Student: The target is RNA polymerase factor sigma C from Lottiidibacillus patelloidae, possibly just one domain of it.

Target sequence: MVKNRDSLYLERAYEEQRFTVLLDEYGEKLTRLAYTYVKDWGKAEDIVQDTFISFYEKQHQFRGECSLKNWLFKLTINRCKDYLKSSAYKRLIFGTILEKWIPTTNTSPELKLITKNEYEQLATHIMNLPIKYRECIIFYYQEELSIAEMSQMLQEKESTIKTRLHRAREMLKKEMVAEERDSNG

Starting minibinder: SLEEEREEILEAVDEIVREFEEDPNPDPEELKEAKQFLYLVFIKLVKLGASEEEFDRFDKAFDRLKEL

This is the structural model for those sequences.
């Protein structure tokens, strides 16, 4: 009995160590992802915490058809979308139409290609896109997913994703031009 | 002109991706930085009013980089 309890303890300790490594590796990235949906850092953190708890409970259901990263992203996205459909969120929407987006900036030398202001302008416009267009821009350009990976994650045809990327880019360009004219006018 | 600036950017993107494709053992950190750089390039191309044909060219190059 004691040997069985010692073996069970070691097994749980190993699982807890593995879980901690995943939190350290993906926690901040998933939180930023959740924020792009819910536009609230506190709620994003709550959703990611619930995602990791759910992942811990459901990890045996991971079949390896996609990367662990993409599976965690799918769990997070599903929780965000469930929250956005909730009555609690709908009541919040009436009180908070204006949301602030906090852009992620890279400090590498390549950032000198564009200004911080250009970053913040586009990031704001991306966050103002309807969610189905916003997620496509973020996943394809920022999260570096392939169209095929997005198709699997979002359960949409590749042609639909390409069409949404096209529409998102048109909407973003239109906002950038309108902003310049208002500034000058 | 904005058209010339966009073409210069797209040529640079194509060159960057080709350099990584020709490297049999690319440094994973350099590859990560290149992908982040291409996100910045996407931002710049939107600002410069790139056409869908220019975005298709950019996207094909970005897809090649993502597969490395």
């Amino acid at each position: 009995m004691v040997k069985n309890r010692d073996s069970l303890y070691l097994e749980r300790a190993y699982e807890e160590q593995r879980f901690t490594v995943l939190l350290d590796e993906y926690g901040e990235k998933l939180t930023r992802l959740a924020y792009t949906y819910v536009k609230d850092w506190g709620k994003a953190e709550d959703i990611v915490q619930d995602t990791f708890i759910s992942f811990y409970e459901k990890q045996h259901q991971f079949r390896g058809e996609c990367s662990l990263k993409n599976w965690l992203f799918k769990l997070t996205i599903n929780r965000c979308k469930d929250y956005l459909k909730s009555s609690a969120y709908k009541r919040l929407i009436f009180g908070t139409i204006l949301e602030k987006w906090i852009p992620t900036t890279n400090t590498s030398p390549e950032l000198k290609l564009i200004t911080k202001n250009e970053y913040e302008q586009l990031a704001t416009h991306i966050m103002n896109l309807p969610i189905k267009y916003r997620e496509c821009i973020i996943f394809y350009y920022q999260e570096e997913l392939s169209i095929a990976e997005m198709s699997q994650m979002l359960q949409e045809k590749e042609s639909t994703i390409k069409t949404r990327l096209h529409r998102a880019r048109e909407m973003l360009k239109k906002e950038m031009v309108a902003e310049e004219r208002d500034s000058n006018g | 002109s904005l058209e010339e600036e966009r073409e210069e950017i797209l040529e640079a993107v194509d060159e960057i991706v080709r350099e990584f494709e020709e490297d049999p053992n690319p440094d994973p950190e350099e590859l990560k930085e290149a992908k982040q750089f291409l996100y910045l390039v996407f931002i710049k191309l939107v600002k410069l009013g790139a056409s869908e044909e220019e975005f298709d060219r950019f996207d094909k190059a970005f897809d090649r980089l993502k597969e490395l």

Tutor: None of these binders has been made or tested; every structure and outcome is a prediction.

Student: The binder's Asp63 hydrogen-bonds to the target's Tyr140 and rests against it. Is Asp63Ser predicted to bind more tightly than the starting design, our reference?

Tutor: No, predicted binding is weaker, and no reliable bound structure emerges. Serine is probably too short to keep that hydrogen bond.

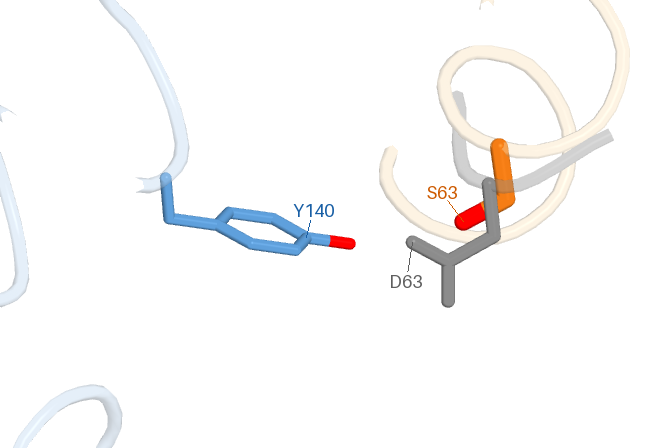
Asp63Ser beside Tyr140, with the old side chain gray, the new one orange and target residues blue. Throughout, dashed lines are the polar contacts of just the one model drawn; the description keeps to bonds found in a majority of the models.

Student: Phe42, in the binder's second helix, lies against the target's Ile137, Tyr141 and Arg169. What is the expected outcome of Phe42Tyr?

Tutor: Probably much diminished binding, with the binder's placement uncertain. The added hydroxyl may be crowded or lack a partner in this largely nonpolar site.

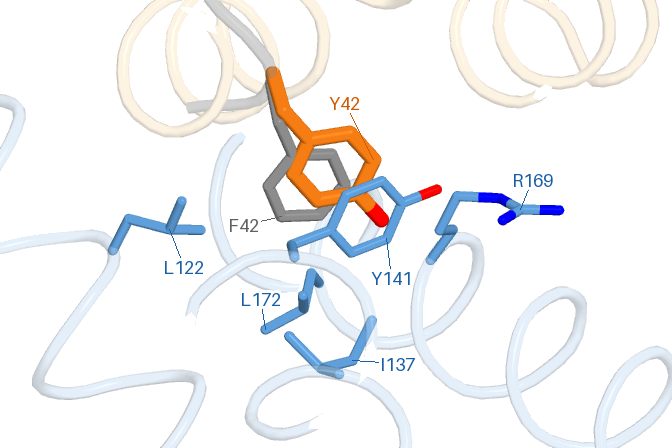
Phe42Tyr laid onto the reference pose, near the target's Ile137, Tyr141 and Arg169.

Student: The binder's Lys66 hydrogen-bonds to the backbone of the target's Tyr140 and Leu145 and touches Glu144. Should Lys66Ala bind worse than the reference?

Tutor: Yes, it is predicted to be worse, and its pose is doubtful. Alanine has neither the reach nor the amino group for those bonds.

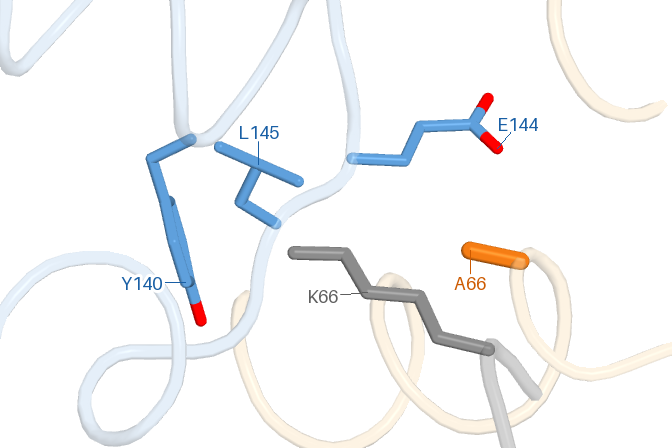
Lys66Ala with the target's Tyr140, Glu144 and Leu145.

Student: Back at the binder's Phe42, against Ile137, Tyr141 and Arg169, does Phe42Glu improve predicted affinity?

Tutor: No, predicted affinity drops sharply, with no dependable pose. Even with Arg169 nearby, burying a charge among nonpolar groups is likely costly.

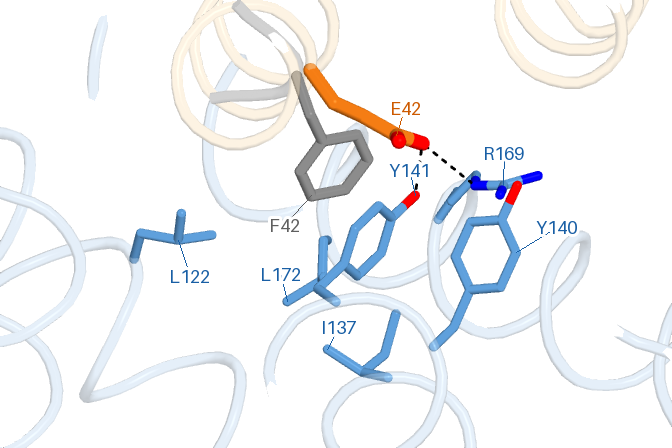
Phe42Glu near the target's Ile137, Tyr141 and Arg169.

Student: Characterise the effect of Phe42Val, against those same target residues.

Tutor: Unfavourable: modelled binding suffers, though less than with tyrosine or glutamate, and placement is again unclear. Valine is nonpolar but probably too short to fill the site.

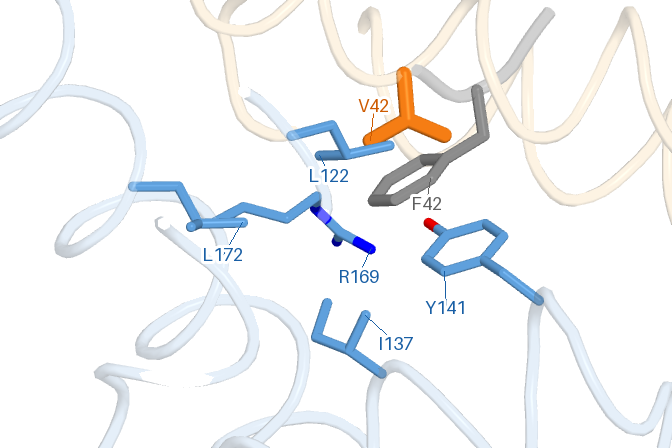
Phe42Val near the target's Leu122, Ile137 and Tyr141.

Student: Ala50, in a binder loop, makes a backbone hydrogen bond to the target's Lys173. Is Ala50Leu computed to bind more tightly?

Tutor: No, computed binding is far weaker, without a trustworthy pose. That bond needs no side chain, so perhaps leucine's bulk distorts the turn presenting it.

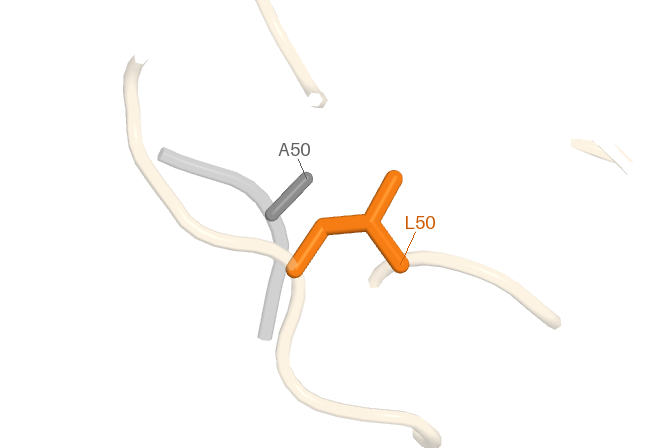
Ala50Leu, with no target residue close enough to draw.

Student: Val13, in the binder's first helix, has no consistent target contact. What should we expect from Val13Ala?

Tutor: Probably improved binding, so this becomes the reference. Ala13 also stays off the target. Elsewhere, the binder's Lys35 and Lys47 gain salt bridges to Glu144 and Glu118, while its Phe37 loses Leu113 and Phe42 loses Ile137. The helices may settle differently, but the cause is unclear.

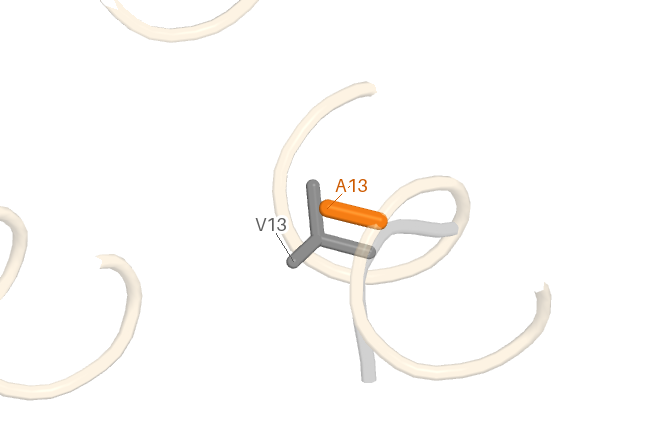
Val13Ala, with no target residue within drawing range.

Student: The binder's Ile43 nestles against the target's Ile114, Tyr119 and Leu122. Should Ile43Pro bind worse than the new reference?

Tutor: Yes, far worse in the prediction, with no convincing pose. Proline likely disrupts the second helix while removing a good fit to this hydrophobic patch.

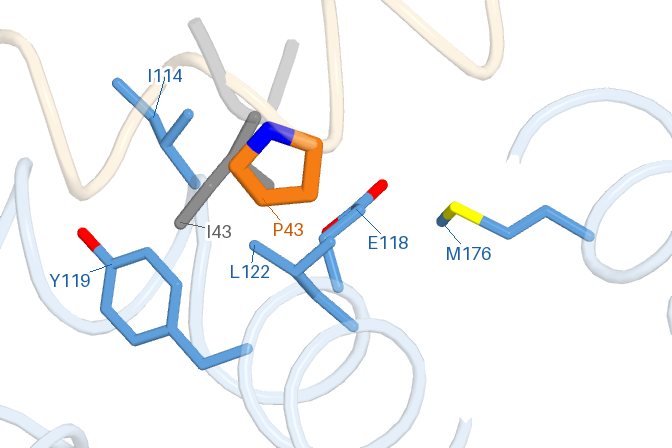
Ile43Pro near the target's Ile114, Tyr119 and Leu122.

Student: The binder's Glu8, in the first helix, makes no lasting target contact. Does Glu8Lys improve computed affinity?

Tutor: Yes, computed affinity improves, and the reference now carries Val13Ala+Glu8Lys. Lys8 makes no lasting contact either, though the binder's Gln36 gains a hydrogen bond to the backbone of the target's Ile102. The charge reversal presumably acts indirectly.

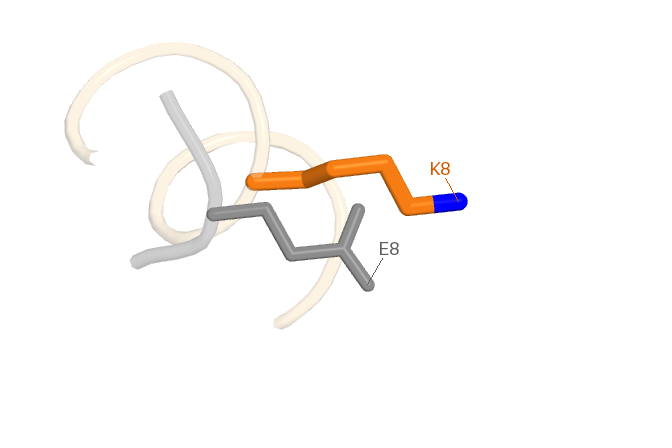
Glu8Lys, with no target residue near enough to show.

Student: The binder's Val46 sits against the target's Leu172, Lys173 and Met176. How would you characterise Val46Tyr?

Tutor: Strongly unfavourable: predicted binding suffers, and the pose is unresolved. A space that suits valine probably cannot take a large ring.

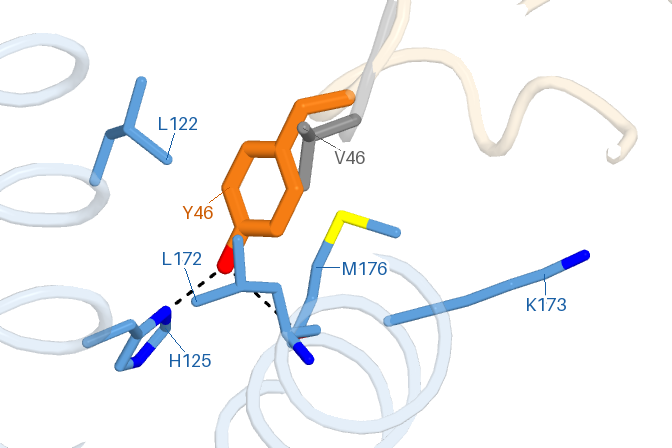
Val46Tyr near the target's Leu172, Lys173 and Met176.

Student: Phe55, in the binder's third helix, leans on the target's Arg169 and Lys173. Is Phe55Gly expected to bind more tightly?

Tutor: No, expected binding is weaker. Glycine only grazes His166 and Arg169. The binder's Asp56 gains a hydrogen bond to His166, but Glu52 loses its own, Ala50 loses Lys173 and Val46 loses Met176. The ring probably supports this region by covering the nonpolar stems of the target's arginine and lysine.

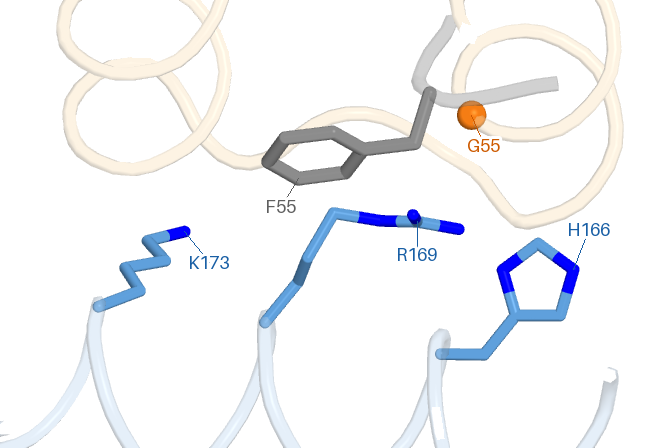
Phe55Gly with the target's His166, Arg169 and Lys173.

Student: The binder's Phe42 now touches Leu122, Tyr141 and Arg169. What is the likely outcome of Phe42Leu?

Tutor: Probably unchanged binding, so the reference keeps phenylalanine. Leucine contacts the target's Trp101 and Tyr141, and the binder's Ile43 picks up Ile114. Together, the swaps here suggest that a sizeable, wholly nonpolar side chain matters more than an aromatic ring.

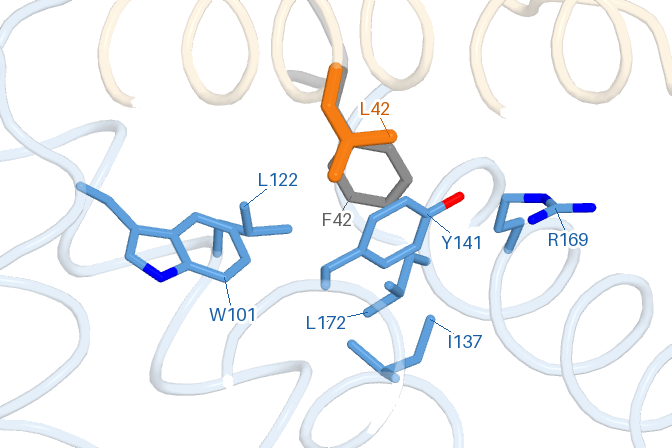
Phe42Leu near the target's Trp101, Leu122, Tyr141 and Arg169.

Student: The binder's Phe58 rests on the target's Tyr141. Should Phe58Ile bind worse than the reference?

Tutor: Yes, it is modelled as much worse. Isoleucine holds no steady target contact. The binder's second helix gains contacts with Leu111, Tyr119 and Gln142, but its Gln36 loses Ile102 and Pro103, and Phe62 loses Glu144. Reaching Tyr141 seems to need the longer, flat ring.

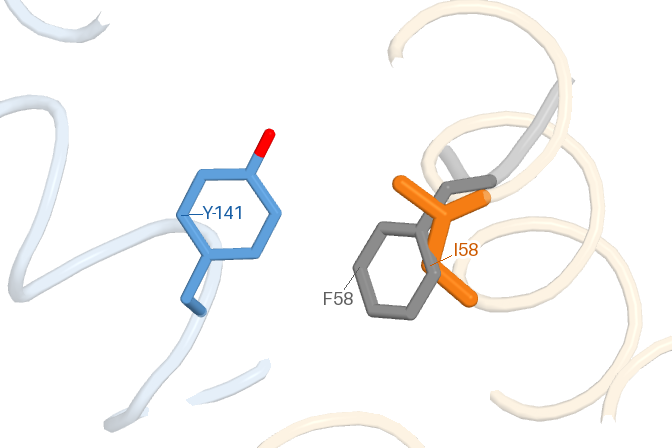
Phe58Ile beside the target's Tyr141.

Student: Returning to the binder's Lys66, bonded to the backbone of Tyr140 and Leu145, does Lys66Tyr raise predicted affinity?

Tutor: No, predicted affinity falls steeply, with no credible pose. As with alanine, the charged tip is gone, and a rigid ring may also crowd the target's loop.

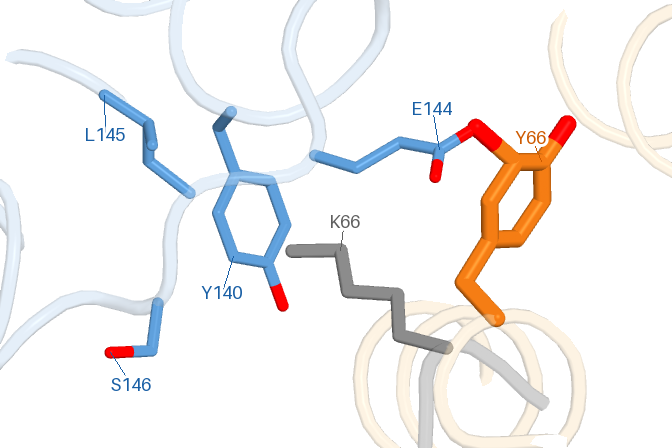
Lys66Tyr near the target's Tyr140, Glu144 and Leu145.

Student: The binder's Lys35 touches the target's Glu144 and forms a salt bridge with it. Characterise the effect of Lys35Val.

Tutor: Neutral: computed binding is essentially unaltered, and the reference stands. Valine still touches Glu144, and the binder's Phe37 gains Leu111. The salt bridge appears dispensable, perhaps because water competes for it.

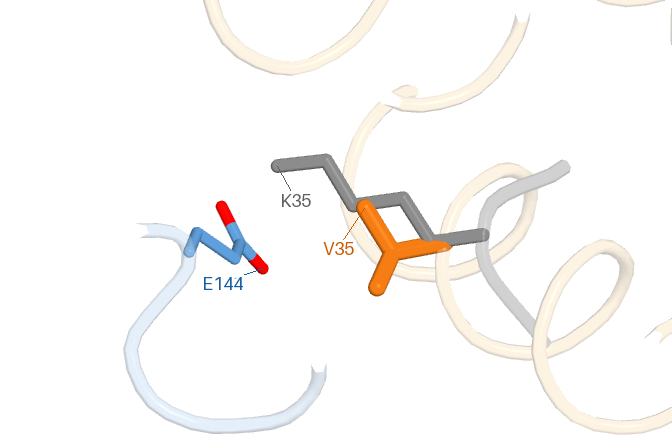
Lys35Val beside the target's Glu144.

Student: The binder's Glu52 hydrogen-bonds to the target's His166 and forms a salt bridge with Arg169. Is Glu52Tyr predicted to bind more tightly?

Tutor: No, predicted binding is weaker. Tyrosine lies against His166 but makes neither polar interaction, suggesting this basic patch prefers an acidic partner.

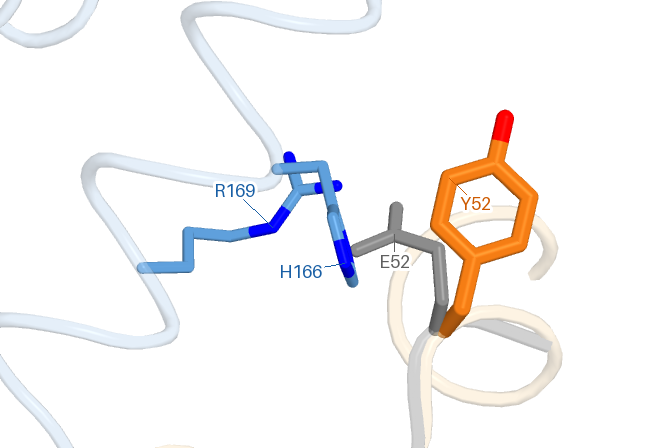
Glu52Tyr with the target's His166 and Arg169.

Student: What is expected from Phe55Met, where the binder's ring covers Arg169 and Lys173?

Tutor: Probably diminished binding. Methionine keeps only Arg169. Among other shifts, the binder's Glu52 gains a salt bridge to Lys173, while Tyr39 and Gln36 lose hydrogen bonds to the target's backbone. Like glycine, methionine lacks the broad face that seems to span both residues.

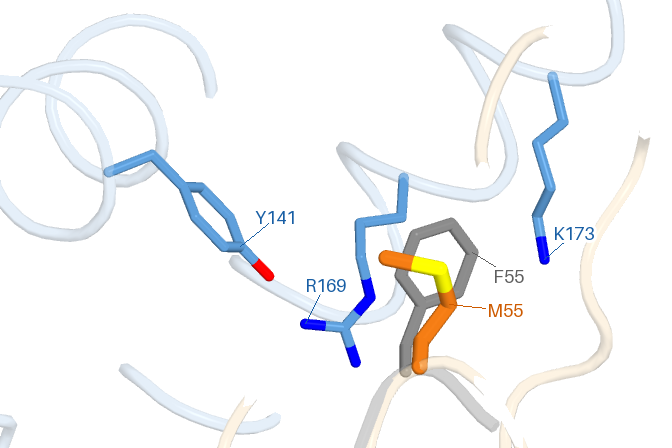
Phe55Met near the target's Tyr141, Arg169 and Lys173.

Student: The binder's Ile43 currently contacts the target's Tyr119 and Leu122. Should Ile43Leu bind worse than the reference?

Tutor: No, it is predicted to bind better and becomes the reference. Leucine keeps both contacts and adds Ile114. The binder's Phe37, Tyr39 and Leu40 gain Leu113, Gln142 and Tyr119 respectively, although Lys35's salt bridge and Gln36's contacts go. Leucine probably fits the patch better and, unlike proline, suits a helix.

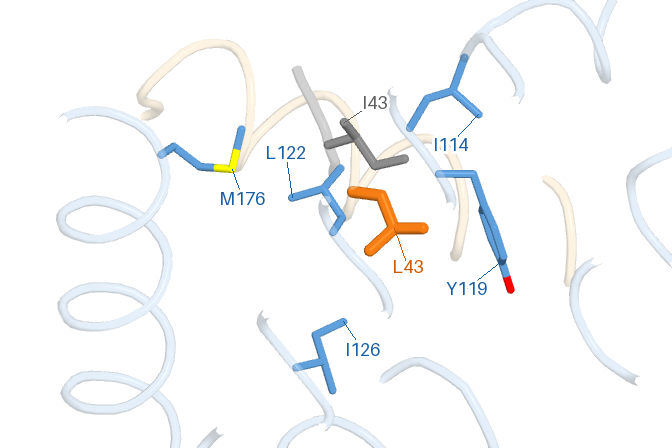
Ile43Leu near the target's Ile114, Tyr119 and Leu122.

Student: Which design comes out best overall?

Tutor: The one carrying Glu8Lys+Val13Ala+Ile43Leu, predicted to bind far better than the start, with a confidently modelled interface.

Final sequence: SLEEEREKILEAADEIVREFEEDPNPDPEELKEAKQFLYLVFLKLVKLGASEEEFDRFDKAFDRLKEL

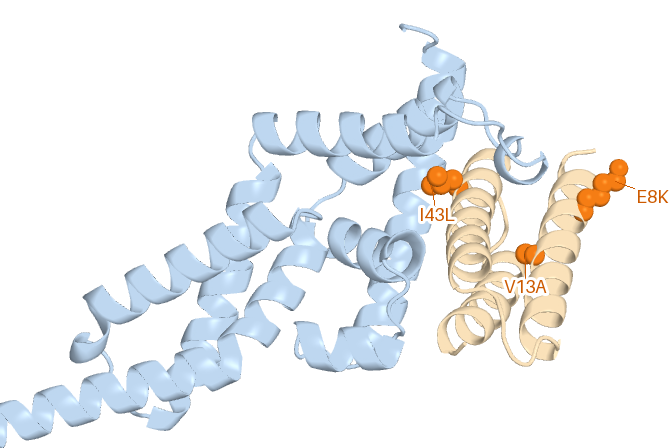
The final complex, with the target pale blue, the binder pale orange and the changed side chains as orange spheres.

Student: What does this target want from a binder?

Tutor: The predictions favor a hydrophobic face on the binder's second helix: phenylalanine or leucine at 42 against the target's Tyr141, leucine at 43 against Ile114, Tyr119 and Leu122, and compact valine at 46 against Leu172. In the third helix, they favor phenylalanine at 55 and 58, against Arg169 and Tyr141.

Around that core, they favor the binder's Glu52 for the target's His166 and Arg169, Asp63 for Tyr140, and Lys66 for the backbone of Tyr140 and Leu145. Binder position 35 tolerates valine, while Lys8 and Ala13 seem to help from outside the interface.

They disfavor polar or short side chains at binder position 42, proline at 43, bulk at 46 or 50, and giving up either the rings at 55 and 58 or the polar anchors at 52, 63 and 66.